# Side-chain substitutions in a minibinder for a bacterial DUF433 protein

The binder covered two adjoining surfaces of its target, a bacterial protein containing DUF433. One, built from strands, loops and a little helix, mixed aromatic rings with charged groups. The other was largely helical and presented tryptophan, tyrosine, methionine and leucine among arginines.

Target sequence: MQFEDYFYFFEDEIRLKGHRIWIDDVVNYYHQGYSPEQIASEFPGLKLEVLYATIAYYLHNQAQIDAYITQLKAWRERQYQTARTNSMMHRLRERVQRSP

Starting binder, 90 residues: MSLKEILKEFYDELIKALEKNLKKIEKLKDPRLEKIYEEFKVLKVTAKKIKTANVSDNIKISVIEYADEQLLEALYPIERSEKYDKREKQ

The binder's first helix lay against target Met88, Arg91, Leu92 and Arg95. Its long third helix ran from target Met89, past Tyr80 and Trp75, to the strand residues Tyr8 and Phe10, while the turn into its second helix met target Arg20.

All structures and binding outcomes described here were computed, and none was measured. Each mutant was made from, and compared with, the best binder so far, called the working design.

## M1W+L72W+Y84W

Given M1W+L72W+Y84W, the binder was predicted to bind worse. In the third helix, Leu72 had touched target Tyr80, Ala83, Arg84 and Ser87, whereas tryptophan reached only Tyr80. Binder Trp84 left target His19, Arg20 and Trp22 for Tyr8 and Phe10, and hydrogen bonds to Arg20 disappeared elsewhere. Binder position 1 remained peripheral. The larger rings may have fitted poorly, and the starting design was kept.

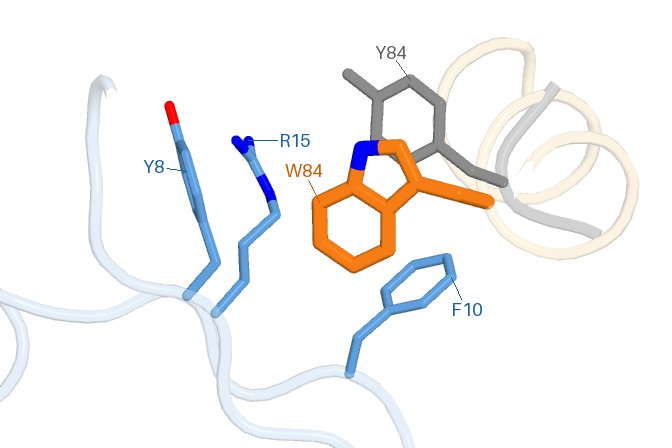
Y84W near target Tyr8, Phe10 and Arg15, with the old binder laid onto the new pose, the old side chain gray, the new one orange and target residues blue. In every panel, a dashed line is a polar contact in that particular model; the description keeps to bonds found in a majority of the models.

## I6T+F10Y

As for I6T+F10Y, the modelled binder ended up binding worse, and the pair was dropped. In the first helix, Thr6 added a hydrogen bond to target Arg95, but Tyr10 lost phenylalanine's contact with that arginine. Both substitutions brought hydroxyls toward the largely nonpolar patch around target Met88 and Leu92, where shedding water may have cost more than the new bond returned.

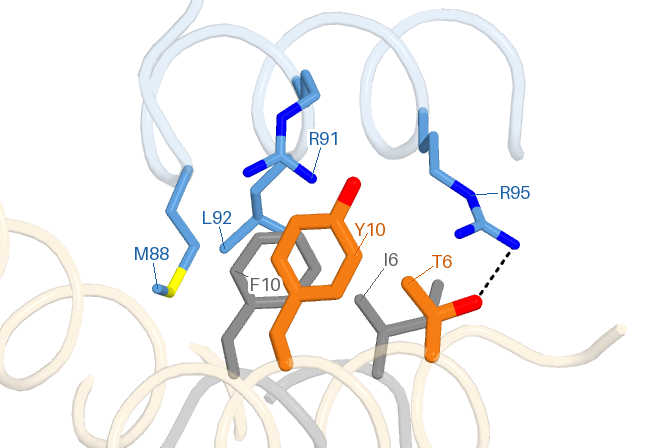
I6T+F10Y beside target Met88, Arg91, Leu92 and Arg95.

## I6M+E73K+R87Y

For I6M+E73K+R87Y, predicted binding was about steady, so the working design stood. Binder Met6 reached target Leu92 as well as Arg95, while Tyr87 kept target Phe10 but lost Tyr8. The salt bridge from binder Lys83 to target Glu13 also vanished. Binder position 73 only grazed target Tyr80 with either charge. Small gains and losses may have cancelled.

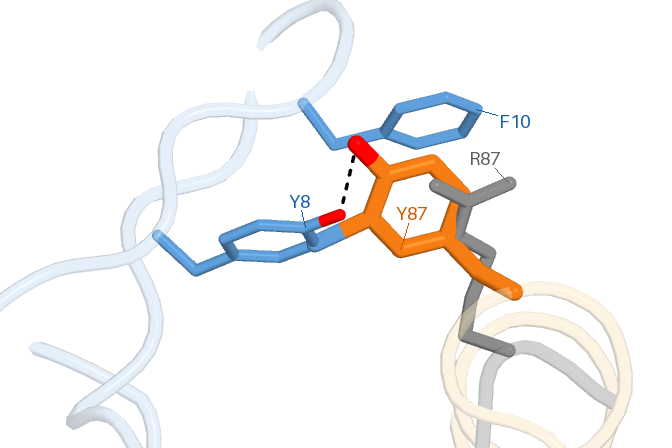
R87Y beside target Tyr8 and Phe10.

## Y76F+R87K

When the binder carried Y76F+R87K, its computed affinity held roughly level. Binder Phe76 retained target Trp75 and Arg76 and added Leu72, suggesting that the tyrosine hydroxyl was dispensable. Binder Lys87 lay against target Tyr8 and Phe10, as arginine had, and hydrogen-bonded to Tyr8, while binder Tyr84 lost target His19. Neither substitution was retained.

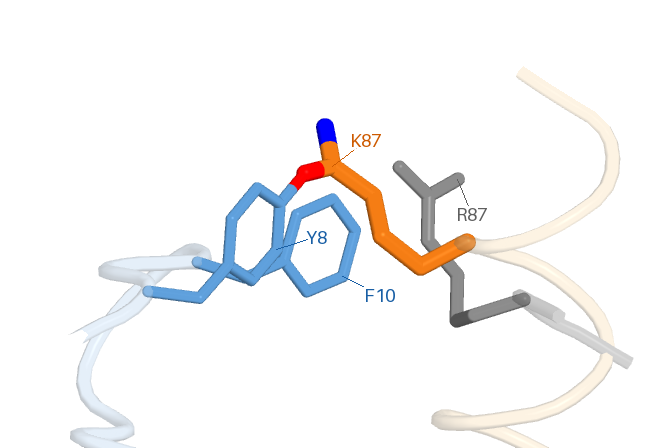
R87K with target Tyr8 and Phe10.

## Y76W+D85N

Introduced into this binder, Y76W+D85N was a neutral change for predicted binding and was set aside. The broad indole of binder Trp76 added target Leu72. However, binder Asn85 replaced a salt bridge to target Arg20 with a hydrogen bond, and the backbones of binder Leu28 and Ser81 released that arginine. Extra packing may have offset weaker polar attachment.

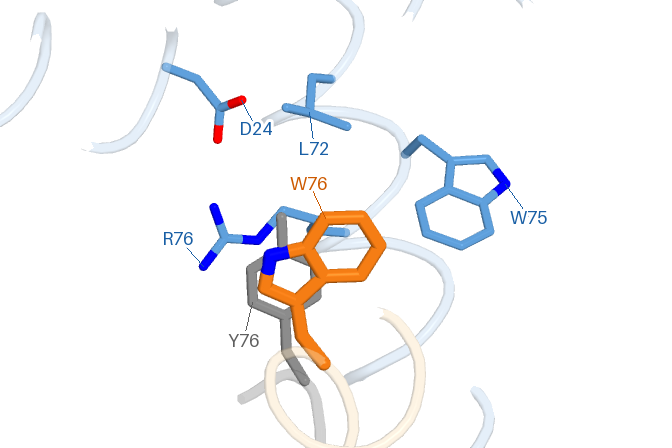
Y76W among target Asp24, Leu72, Trp75 and Arg76.

## R32N+E73Q

Modeling suggested that, upon R32N+E73Q, the binder gained affinity, and this mutant became the working design. In the second helix, Asn32 kept the hydrogen bond to the backbone of target Arg20 but surrendered arginine's contact with Trp22 and salt bridge to Asp25. Binder Gln73 stayed at the fringe of target Tyr80. Further contacts were lost elsewhere, so the contacts did not explain the gain.

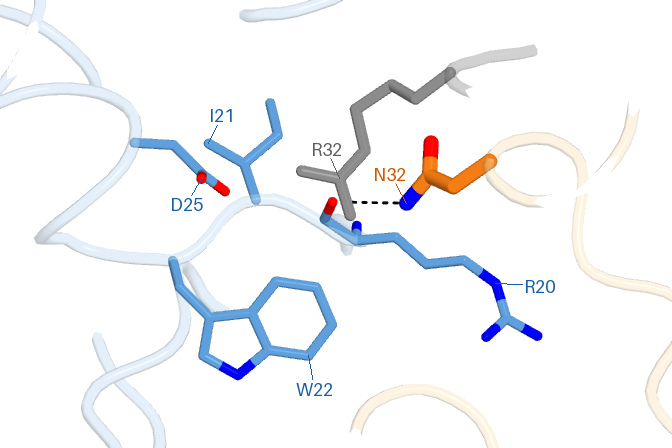
R32N near target Arg20, Trp22 and Asp25.

## I6M+D30V

Given I6M+D30V, the binder was expected to bind worse, and the pair was discarded. Binder Met6 again reached target Leu92. In the loop after the first helix, Val30 still touched target Arg20 but could not reproduce aspartate's salt bridge. Since I6M had appeared in a neutral mutant, the lost charge pairing was the likelier cause, despite a new bridge from binder Lys83 to target Glu11.

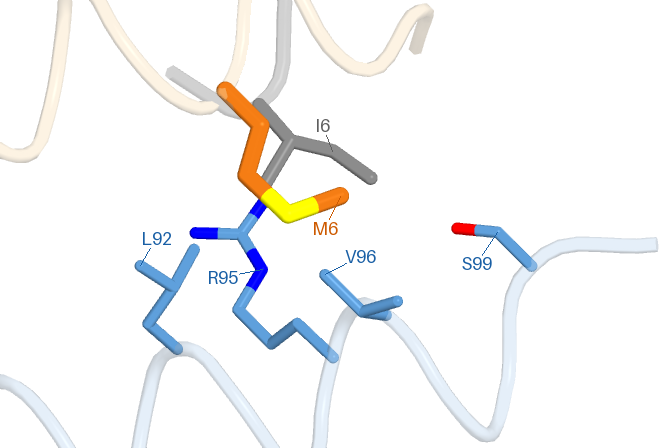
I6M beside target Leu92, Arg95, Val96 and Ser99.

## Y76W+E79W

As for Y76W+E79W, the binder ended up binding better in the model, and both substitutions were carried forward. Binder Trp76 gave up a hydrogen bond that tyrosine had by then formed to target Arg76, but spanned Leu72, Trp75 and Arg76. One turn along, Trp79 rested on target Trp75, which glutamate had scarcely reached. Binder Lys83 also paired with target Glu11. The earlier mutant containing Y76W had been neutral, suggesting that the second ring, or the two together, supplied useful nonpolar cover.

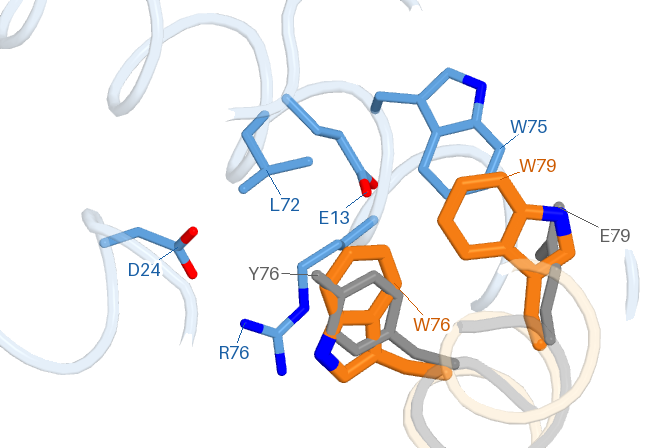
Y76W+E79W with target Leu72, Trp75 and Arg76.

## K29Y+R87V

For K29Y+R87V, computed binding was essentially unchanged, and the working design stayed. Binder loop position 29 remained marginal to target Arg20. Binder Val87 preserved the contacts with target Tyr8 and Phe10 while removing a positive charge near Arg15. A small nonpolar group apparently sufficed there, although any relief of repulsion brought no net benefit.

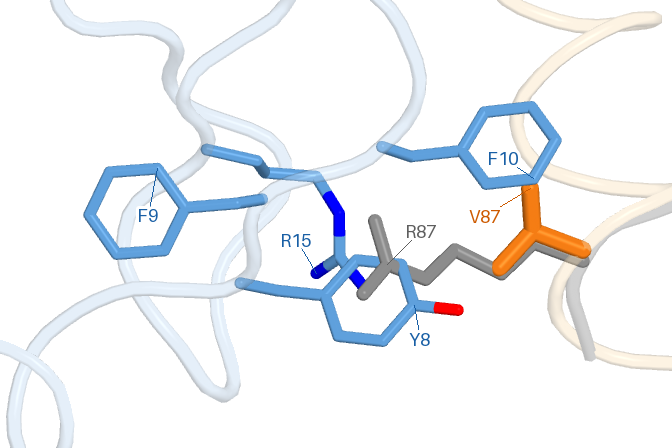
R87V beside target Tyr8, Phe10 and Arg15.

## E65A+D85N+R87V

When the binder carried E65A+D85N+R87V, its predicted affinity rose, and all three entered the working design. Binder Ala65 kept touching target Met89 but lost the salt bridge to Arg93. Binder Asp85 no longer had a stable partner, and asparagine only brushed target Arg20. Binder Val87 again removed the charge near target Arg15. Trimming unproductive charges from the third helix may have helped, but no substitution could be credited alone.

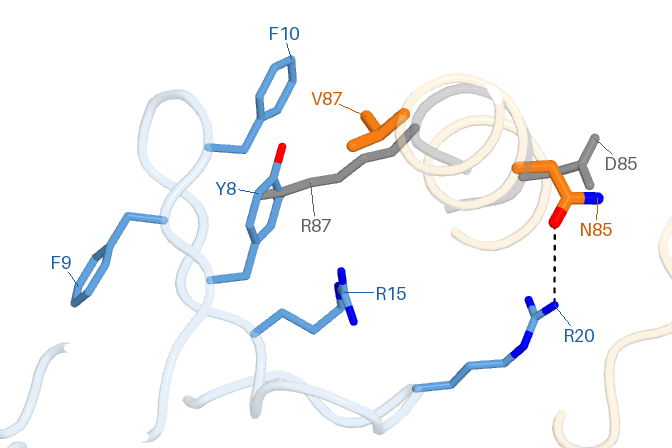
D85N+R87V near target Tyr8, Phe10, Arg15 and Arg20.

## L28M+N32T

Introduced next, L28M+N32T was a setback for modelled binding and was not kept. Binder Met28 lost leucine's faint contact with target Arg20. Binder Thr32 touched that arginine but lacked the hydrogen bond to its backbone that both asparagine and arginine had made. Threonine's short, branched side chain may have been unable to reach it.

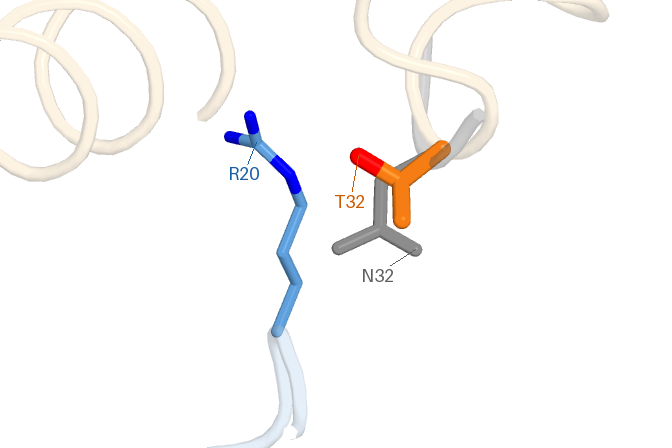
N32T beside target Arg20.

## D68E+Y84N

Modeling suggested that, upon D68E+Y84N, the binder lost a great deal of affinity. Binder Asp68 had hydrogen-bonded to target Ser87 and the backbone of Met88 and Met89, much as an aspartate caps the start of a helix. The longer glutamate kept the backbone bonds but lost the one to serine. Binder Asn84 gained hydrogen bonds to target Arg15 and Trp22 at the expense of an aromatic ring. A distorted cap or the missing ring could have been responsible, and both substitutions were discarded.

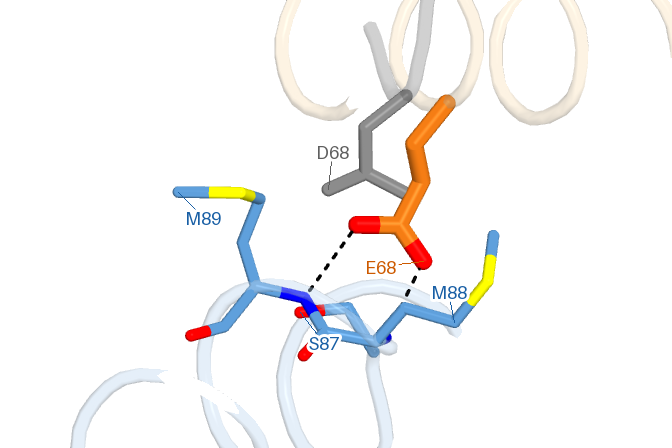
D68E with target Ser87, Met88 and Met89.

## L72I+R80A

Given L72I+R80A, the binder was predicted to bind far worse, so the working design stood. Binder Ile72 kept leucine's partners. Binder Arg80, however, had rested on target Trp22 and bridged Glu13, Asp24 and Asp25, and alanine left that acidic cluster without its partner. This seemed the larger injury, although binder Glu69 also traded target Tyr80 for Arg84, and binder Asn32 lost its hydrogen bond.

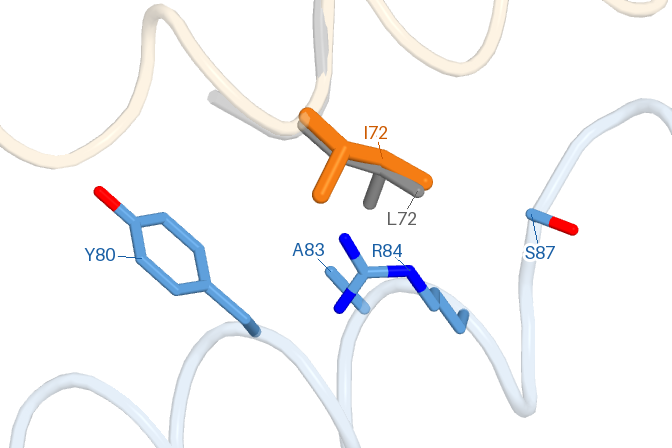
L72I among target Tyr80, Ala83, Arg84 and Ser87.

## E69A+L75A

As for E69A+L75A, the binder ended up with weaker computed binding, and the pair was dropped. Binder Glu69 had lain against target Tyr80 and hydrogen-bonded to it, whereas alanine did neither. Binder Ala75 lost a glancing contact with target Ala83, and binder Leu72 parted from target Arg84. The truncations probably loosened the middle of the interface.

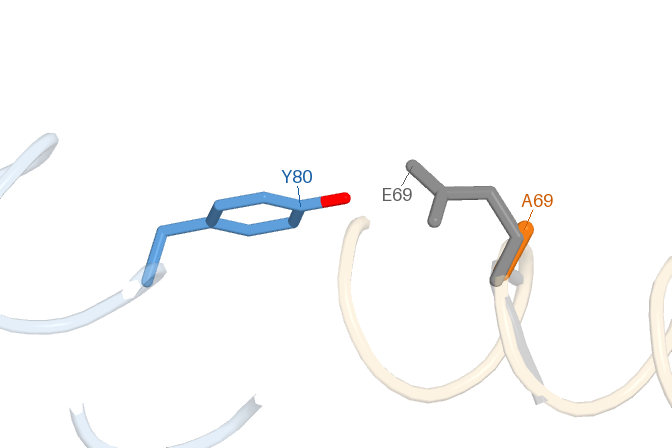
E69A beside target Tyr80.

## N32Q+E69D+W79D

For N32Q+E69D+W79D, predicted binding was much lower, and none was retained. Binder Gln32 kept the bond to the target Arg20 backbone, and Asp69 kept the bond to target Tyr80 without the packing. Binder Asp79 hardly reached target Trp75, and binder Trp76 lost target Leu72 and Trp75. Disruption of this aromatic cluster was a plausible main cause.

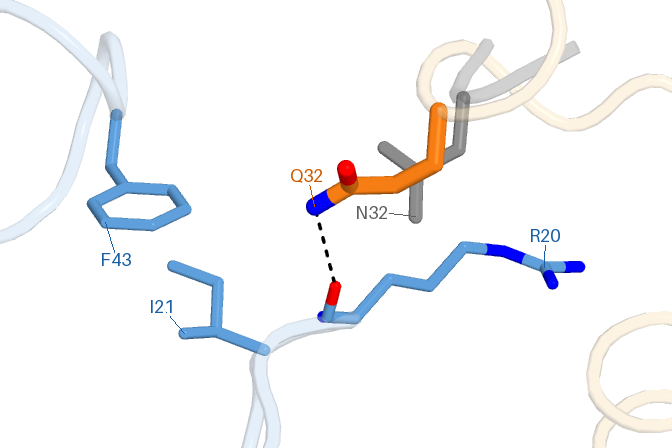
N32Q near target Arg20, Ile21 and Phe43.

## L14I+A65I+E69V

When the binder carried L14I+A65I+E69V, its modelled affinity fell sharply, and the mutant was set aside. Binder Ile14 and Ile65 still touched target Met88 and Met89, respectively, but Val69 abandoned target Tyr80. Binder Ile64 and Asp68 also stopped packing against target Met89. Beyond the lost hydrogen bond, three β-branched residues may have been awkward to accommodate in helices.

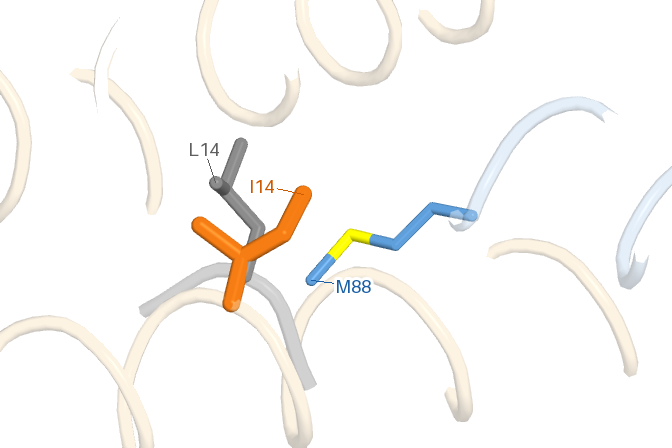
L14I beside target Met88.

## P31V+I61Q+L72P

Introduced into the working design, P31V+I61Q+L72P was a severe setback for predicted binding and was rejected. No reliable arrangement of the complex emerged, so new contacts could not be assigned. Binder Pro31 had been peripheral, Ile61 had met target Leu92, and binder Leu72 had covered target Tyr80, Ala83 and Arg84. Proline, lacking a backbone amide hydrogen, may have disrupted the third helix, while glutamine made a nonpolar site polar.

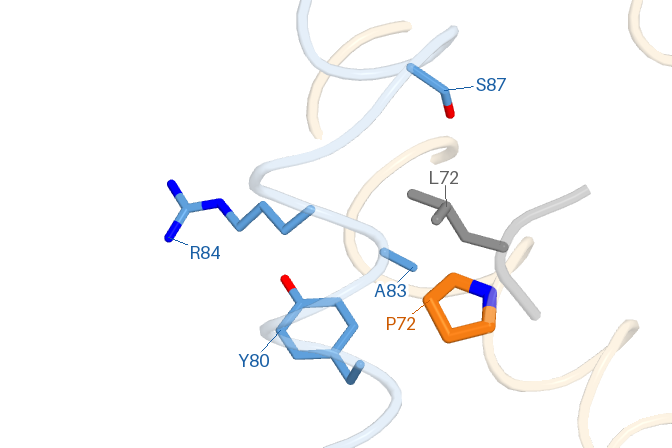
L72P with target Tyr80, Ala83, Arg84 and Ser87.

## E13Y+S81D

Modeling suggested that, upon E13Y+S81D, the binder lost substantial affinity, and neither was kept. In the first helix, Glu13 had leaned on target Met88 and paired with Arg91, whereas tyrosine only skimmed Met88. Binder Asp81 gained a salt bridge to target Arg20, which apparently failed to compensate or carried a cost of its own.

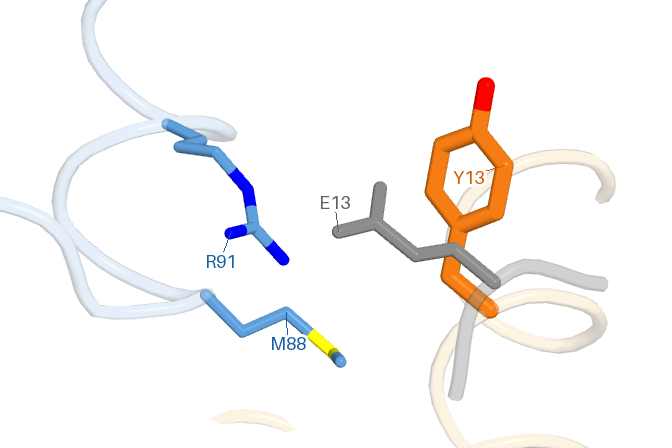
E13Y beside target Met88 and Arg91.

## The resulting design and the target's preferences

The best design combined R32N+E65A+E73Q+Y76W+E79W+D85N+R87V and was predicted to bind far better than the starting binder, with a confidently modelled interface.

Final sequence: MSLKEILKEFYDELIKALEKNLKKIEKLKDPNLEKIYEEFKVLKVTAKKIKTANVSDNIKISVIAYADEQLLQALWPIWRSEKYNKVEKQ

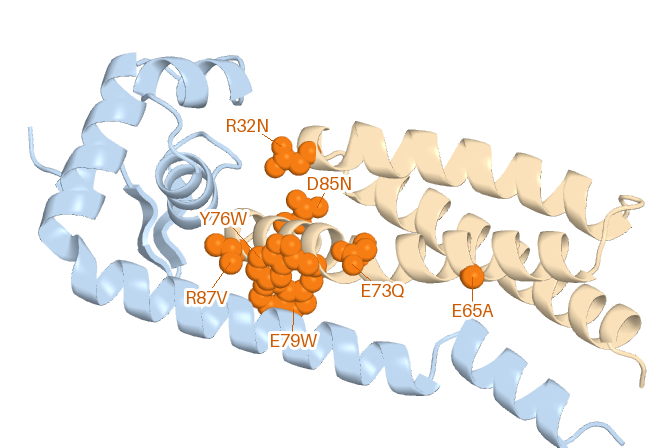
The final complex, with the target pale blue, the binder pale orange and side chains differing from the start as orange spheres.

Because substitutions came in groups, preferences at single positions remained inferences. The predictions favored nonpolar cover along the target's helical surface: binder Phe10, Leu14 and Ile64 around target Met88, binder Leu72 against target Tyr80, and tryptophans at binder positions 76 and 79 over target Trp75.

They also favored well-placed polar groups. Binder Glu13, Asp30 and Arg80 complemented target Arg91, Arg20 and the acidic cluster, respectively. Binder Asn32 and Asp68 engaged the target backbone, binder Glu69 held target Tyr80, and binder Tyr84 offered a ring to target Arg15, Arg20 and Trp22. Uncharged residues served at binder positions 65, 73, 85 and 87.

The predictions disfavored mutants that removed those complementary charges, broke up the tryptophan pair, lengthened Asp68, added hydroxyls at binder positions 6 and 10, or put proline or several β-branched residues into the helices. A new hydrogen bond or salt bridge was no assurance of better predicted binding.